# An antibody Fv against ribosomal protein bS20

The starting design is an antibody Fv that sits across two helices and the connecting loop of small ribosomal subunit protein bS20 from Chloroflexota. All structures and outcomes here come from computation, not experiment.

Target: MPAEKAHRRSKTKQLHNHSIMSETRTIVSAAKKAIASDEDTEQVQSLVNKAVQQLDKVAGKKLMHKNTAARSKSRLIASAKSATK

Starting design: VH: DVQLQESGPSLVKPSQTLSLTCSVTGDSISRRKWSWIRKFPGNRLEYMGFVKDDGDTGYNPSLKSRISITRDTSKNQYYLDLNSVTTEDTATYYCANNRRNYWGQGTLVTVSA VL: DIVLTQSPATLSVTPGNSVSLSCRASQSVKIFLHWYQQKSHESPRLLIKYGFALLSGIPSRFSGSGSGTDFTLSINSVETEDFGMYFCQQSYSEPPTFGGGTKLEIK

Numbering runs sequentially along each chain. Antibody residues are marked heavy or light, and all others belong to the target.

The heavy chain meets the acidic loop: heavy Arg32, Asn97 and Arg100 converge on Asp38, and heavy Arg99 hydrogen-bonds to Ser37. Light CDR-L1 rests on Thr26, Ala30 and Lys33 in one helix, and CDR-L2 on Gln43, Leu47 and Lys50 in the other. Light Lys49 and Tyr50 hold Glu39. Each variant is built from and compared with the incumbent, the best design so far.

## 1. Light position 53

Leucine goes in place of light Ala53, a CDR-L2 residue that only grazes Gln43 and Ser46. The variant ranks better and becomes the incumbent. The leucine packs against both residues, probably filling space that a methyl group leaves empty, and heavy Arg100 gains packing on Asp38 and Glu39.

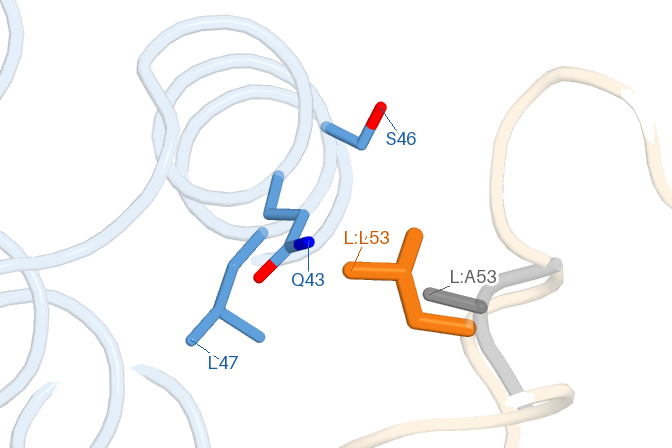
Leucine in place of light Ala53 beside Gln43, Ser46 and Leu47, with the old side chain gray, the new one orange and target residues blue. Throughout, dashed lines are the polar contacts of just the one model drawn; some don't hold up in repeat predictions, and the text doesn't count them.

## 2. Heavy 32 and 100, light 50

This variant has glycine in place of heavy Arg32, tyrosine in place of heavy Arg100 and threonine in place of light Tyr50. Both arginines form salt bridges with Asp38, while light Tyr50 hydrogen-bonds to Glu39 and touches Leu47. Predicted binding is far weaker, and no reliable pose emerges. Removing two positive charges from an acidic site is a plausible cause, though the changes cannot be separated.

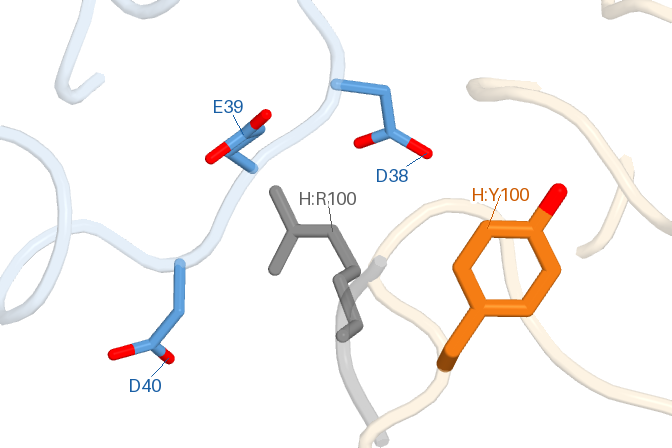
Tyrosine in place of heavy Arg100, laid onto the earlier pose near Asp38, Glu39 and Asp40.

## 3. Heavy 97, light 50 and 52

Tyrosine in place of heavy Asn97 comes with arginine in place of light Tyr50 and isoleucine in place of light Phe52. The asparagine hydrogen-bonds to Asp38, and both aromatic rings lie against Leu47. The combination ranks far worse, with its placement uncertain. Lost cover over Leu47 or crowding at Asp38 could be responsible.

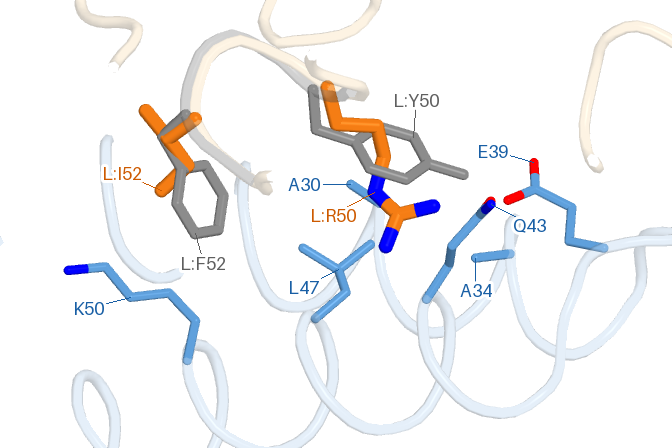
Arginine in place of light Tyr50 and isoleucine in place of light Phe52, laid onto the earlier pose near Glu39, Leu47 and Lys50.

## 4. Heavy 31, light 32 and 53

The changes are histidine in place of heavy Arg31, threonine in place of light Phe32 and phenylalanine in place of light Leu53. The old residues respectively brush Asp38, pack on Ala30 and Lys33, and pack on Gln43 and Ser46. Together the changes are expected to hurt badly. With no dependable pose, the cause remains open.

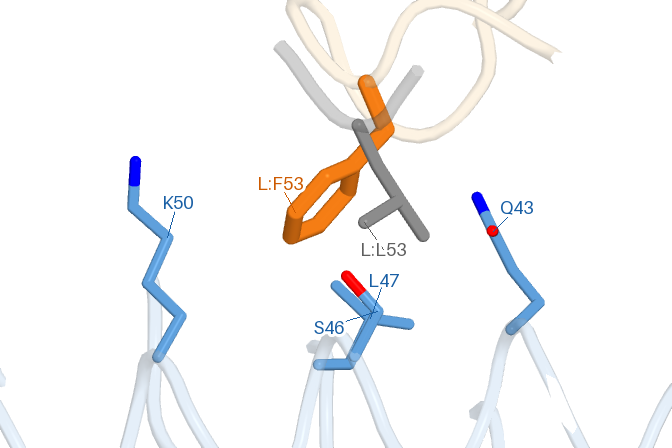
Phenylalanine in place of light Leu53, with Gln43, Ser46, Leu47 and Lys50.

## 5. Light position 31

Glutamine goes in place of light Ile31, which lies against Thr26, Ile27 and Ala30. The variant underperforms by a wide margin in silico and finds no convincing pose. This largely nonpolar patch probably suits a branched hydrocarbon better than an amide that needs hydrogen-bond partners.

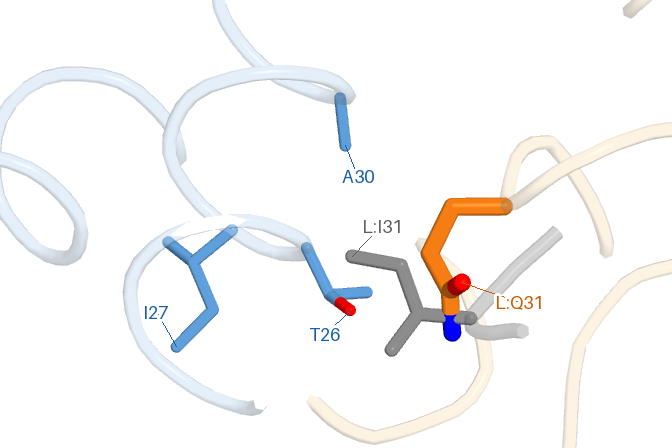
Glutamine in place of light Ile31, with Thr26, Ile27 and Ala30.

## 6. Heavy 99, light 31 and 50

Here asparagine in place of heavy Arg99 joins histidine in place of light Ile31 and lysine in place of light Tyr50. The arginine contacts Ser37 and Glu39, the isoleucine the patch around Ile27, and the tyrosine Glu39 and Leu47. The result ranks far worse and cannot be placed with confidence. More polar groups at nonpolar contacts may be the problem, but no change is isolated.

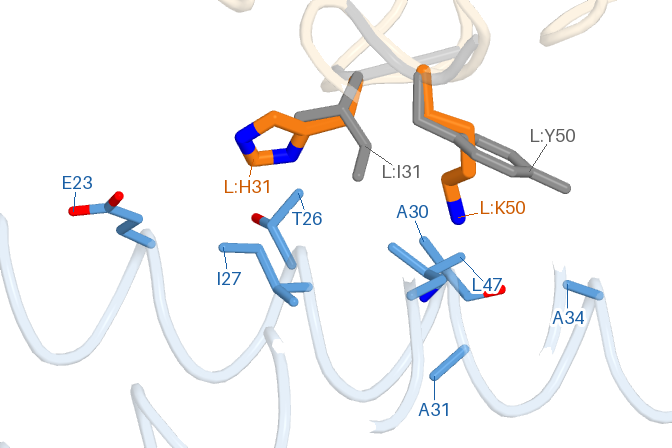
Lysine in place of light Tyr50 and histidine in place of light Ile31, laid onto the earlier pose near Ile27, Ala30, Ala34 and Leu47.

## 7. Light 31, 32 and 50

Proline goes in place of light Ile31, valine in place of light Phe32 and serine in place of light Tyr50. The original side chains span Thr26 to Lys33 and reach Glu39 and Leu47. Predicted binding is much weaker, with no settled pose. All the replacements are smaller, which may leave too little surface against the helices.

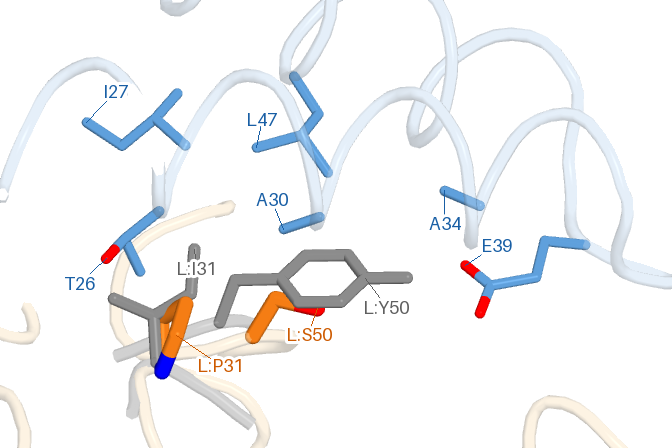
Proline in place of light Ile31 and serine in place of light Tyr50, laid onto the earlier pose near Ile27, Ala30, Glu39 and Leu47.

## 8. Light position 52

Leucine in place of light Phe52 alters the CDR-L2 contact with Leu47 and Lys50. The change is expected to hurt greatly, and the pose becomes uncertain. Hydrophobicity alone seems insufficient: a broad, flat ring may be needed against the lysine's long side chain.

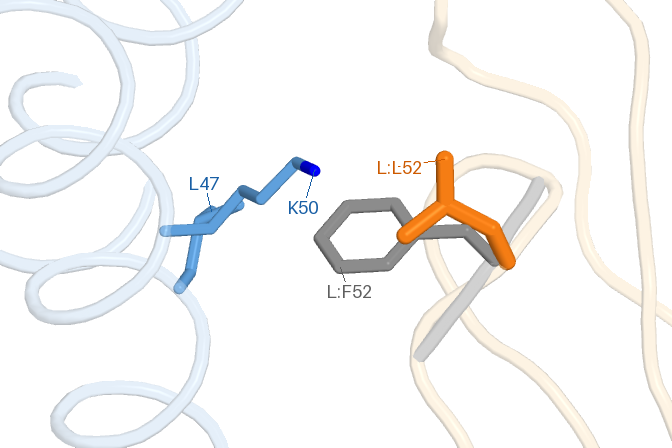
Leucine in place of light Phe52, laid onto the earlier pose beside Leu47 and Lys50.

## 9. Heavy 99, light 50 and 53

This variant carries lysine in place of heavy Arg99, glutamine in place of light Tyr50 and methionine in place of light Leu53. The first two old residues both contact Glu39, and the leucine meets Gln43 and Ser46. It ranks far below the incumbent and lacks a trustworthy pose. Loss of the tyrosine ring is a suspect, since the other changes are chemically milder.

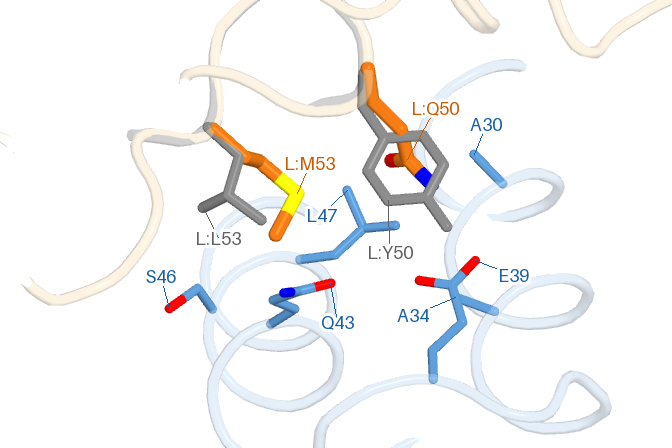
Glutamine in place of light Tyr50 and methionine in place of light Leu53, laid onto the earlier pose near Glu39, Gln43, Ser46 and Leu47.

## 10. Light position 53

Histidine goes in place of light Leu53, which rests on Gln43 and Ser46. Predicted binding is far weaker, and no clear pose is found. A rigid polar ring probably fits this stretch of helix less well than an aliphatic side chain.

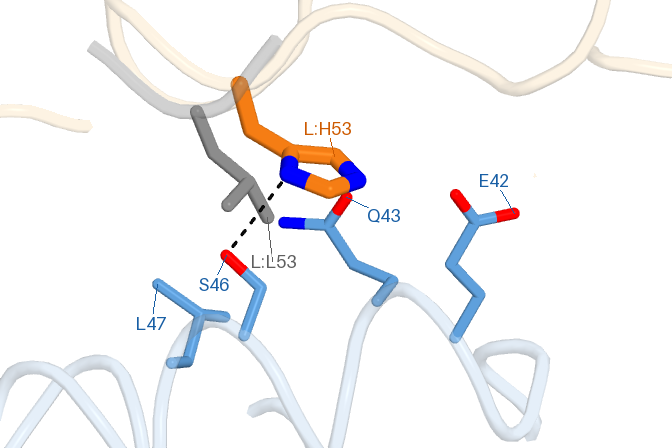
Histidine in place of light Leu53, with Glu42, Gln43, Ser46 and Leu47.

## 11. Heavy 31, light 31 and 50

Histidine in place of heavy Arg31 is combined with glutamine in place of light Ile31 and arginine in place of light Tyr50. The old residues respectively skim Asp38, cover the Ile27 patch, and bridge Glu39 and Leu47. The variant heavily underperforms in silico, its pose unresolved. The glutamine is damaging alone in variant 5, so little can be inferred about its companions.

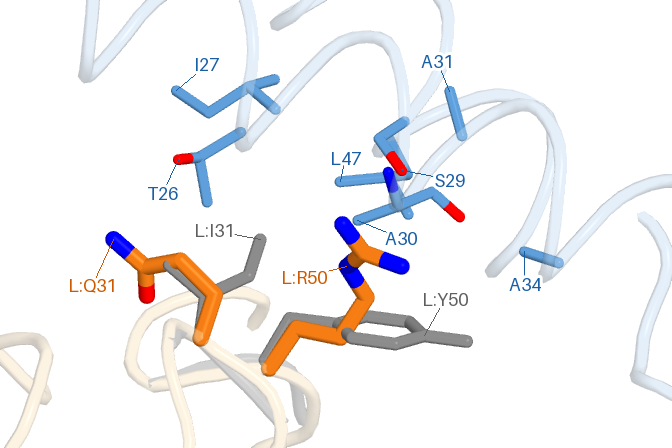
Arginine in place of light Tyr50 and glutamine in place of light Ile31, laid onto the earlier pose near Thr26, Ile27, Ala30 and Leu47.

## 12. Light position 32

Glutamate goes in place of light Phe32, the CDR-L1 residue lying on Ala30 and Lys33. The variant ranks far better and takes over as incumbent. The glutamate gives up Ala30 but packs along Lys33 and forms a salt bridge with it, while the backbone of light Tyr92 gains a hydrogen bond to the same lysine. Pairing with this charge appears more valuable than covering it with a ring.

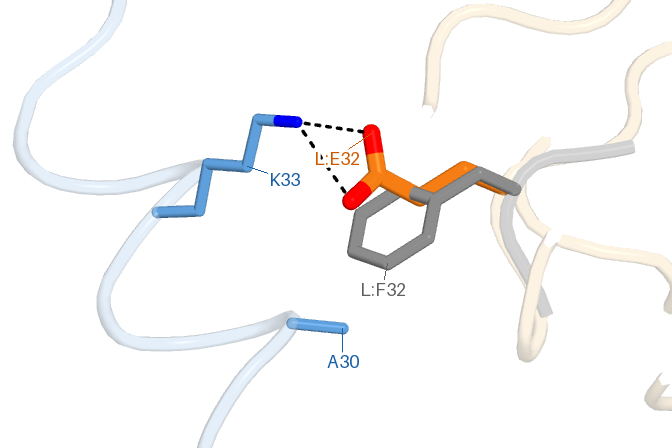
Glutamate in place of light Phe32, with Ala30 and Lys33.

## 13. Light position 55

Glutamate goes in place of light Leu55, which packs on Gln43 from CDR-L2. The change is expected to hurt severely and leaves no credible pose. Gln43 lies close to Glu39, Asp40 and Glu42, so an added negative charge is probably repelled.

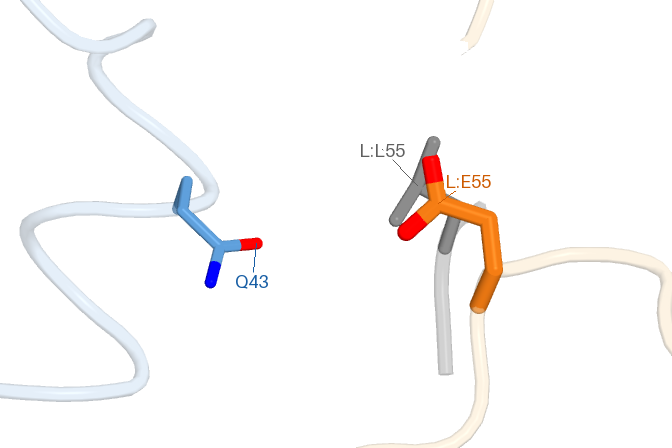
Glutamate in place of light Leu55, beside Gln43.

## 14. Heavy position 100

Leucine goes in place of heavy Arg100, the CDR-H3 residue that pairs with Asp38 and hydrogen-bonds to the Glu39 backbone. Predicted binding is far weaker. The leucine makes no lasting contact. Also lost are the heavy Arg32 salt bridge, the light Leu55 packing and the light Tyr92 hydrogen bond, suggesting that the arginine steadies the whole interface.

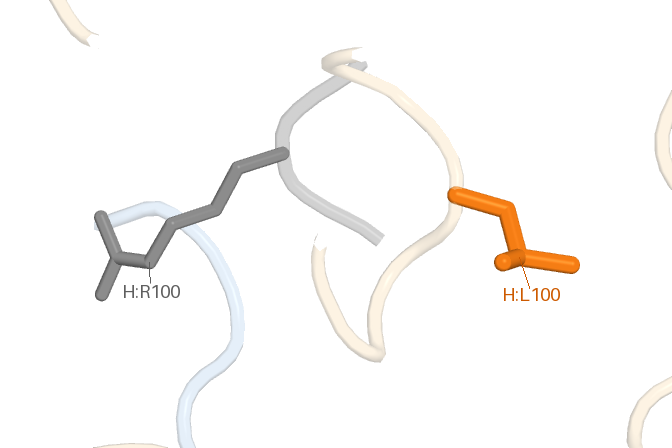
Leucine in place of heavy Arg100, with the old binder laid onto the new pose and no target residue close enough to draw.

## 15. Heavy 56 and 99, light 55

The changes are glutamate in place of heavy Asp56, asparagine in place of heavy Arg99 and tyrosine in place of light Leu55. The aspartate, in CDR-H2, has no stable target contact, the arginine now packs only on Glu39, and the leucine touches Gln43. The variant outperforms the incumbent in silico and replaces it, carrying all three changes forward.

Heavy Glu56 stays clear of the target, and heavy Asn99 keeps the Glu39 contact. Light Tyr55 retains Gln43 and adds a hydrogen bond to Asp40, though light Lys49 loses its packing on Gln43. The new bond is a plausible source of the gain, but none of the changes is tested alone.

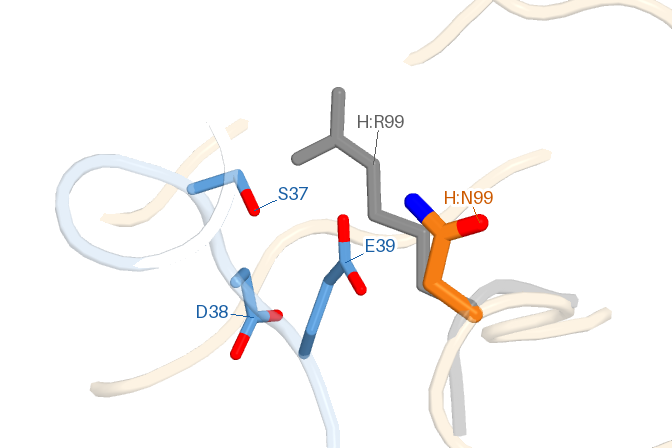
Asparagine in place of heavy Arg99, with Ser37, Asp38 and Glu39.

## 16. Light position 54

Lysine goes in place of light Leu54, a CDR-L2 residue in marginal contact with Gln43. Predicted binding is essentially unchanged, and the incumbent stays. The lysine is equally peripheral, which probably explains the indifference.

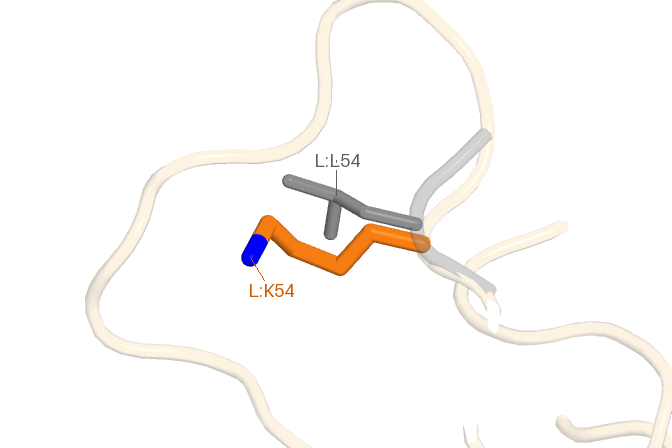
Lysine in place of light Leu54, with no target residue close enough to draw.

## What bS20 asks of a binder

The best design is variant 15, which ranks far better than the start and has a confidently predicted interface. It carries light Glu32, Leu53 and Tyr55 with heavy Glu56 and Asn99.

Final design: VH: DVQLQESGPSLVKPSQTLSLTCSVTGDSISRRKWSWIRKFPGNRLEYMGFVKDDGETGYNPSLKSRISITRDTSKNQYYLDLNSVTTEDTATYYCANNNRNYWGQGTLVTVSA VL: DIVLTQSPATLSVTPGNSVSLSCRASQSVKIELHWYQQKSHESPRLLIKYGFLLYSGIPSRFSGSGSGTDFTLSINSVETEDFGMYFCQQSYSEPPTFGGGTKLEIK

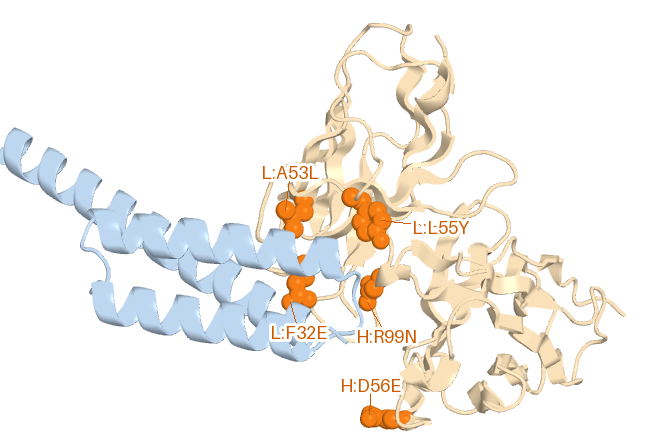
The final complex, with the target pale blue, the binder pale orange and side chains that differ from the start as orange spheres.

At the acidic loop, the predictions favor positive charges and hydrogen-bond donors. Heavy Arg100 has the clearest support, joined by heavy Arg32 and Asn97 at Asp38, light Lys49 and Tyr50 at Glu39, and light Tyr55 at Asp40. Every variant lacking light Tyr50 ranks far worse, although each has other changes too.

On the helices, they favor an acid at light 32 opposite Lys33, isoleucine at light 31 against the Ile27 patch, phenylalanine at light 52 against Lys50, and leucine at light 53 beside Ser46 and Leu47. Light 54 and heavy 99 appear more tolerant.

The changes to avoid, by these predictions, are polar side chains at light 31 or 53, leucine at light 52, a negative charge at light 55, and loss of the arginine at heavy 100.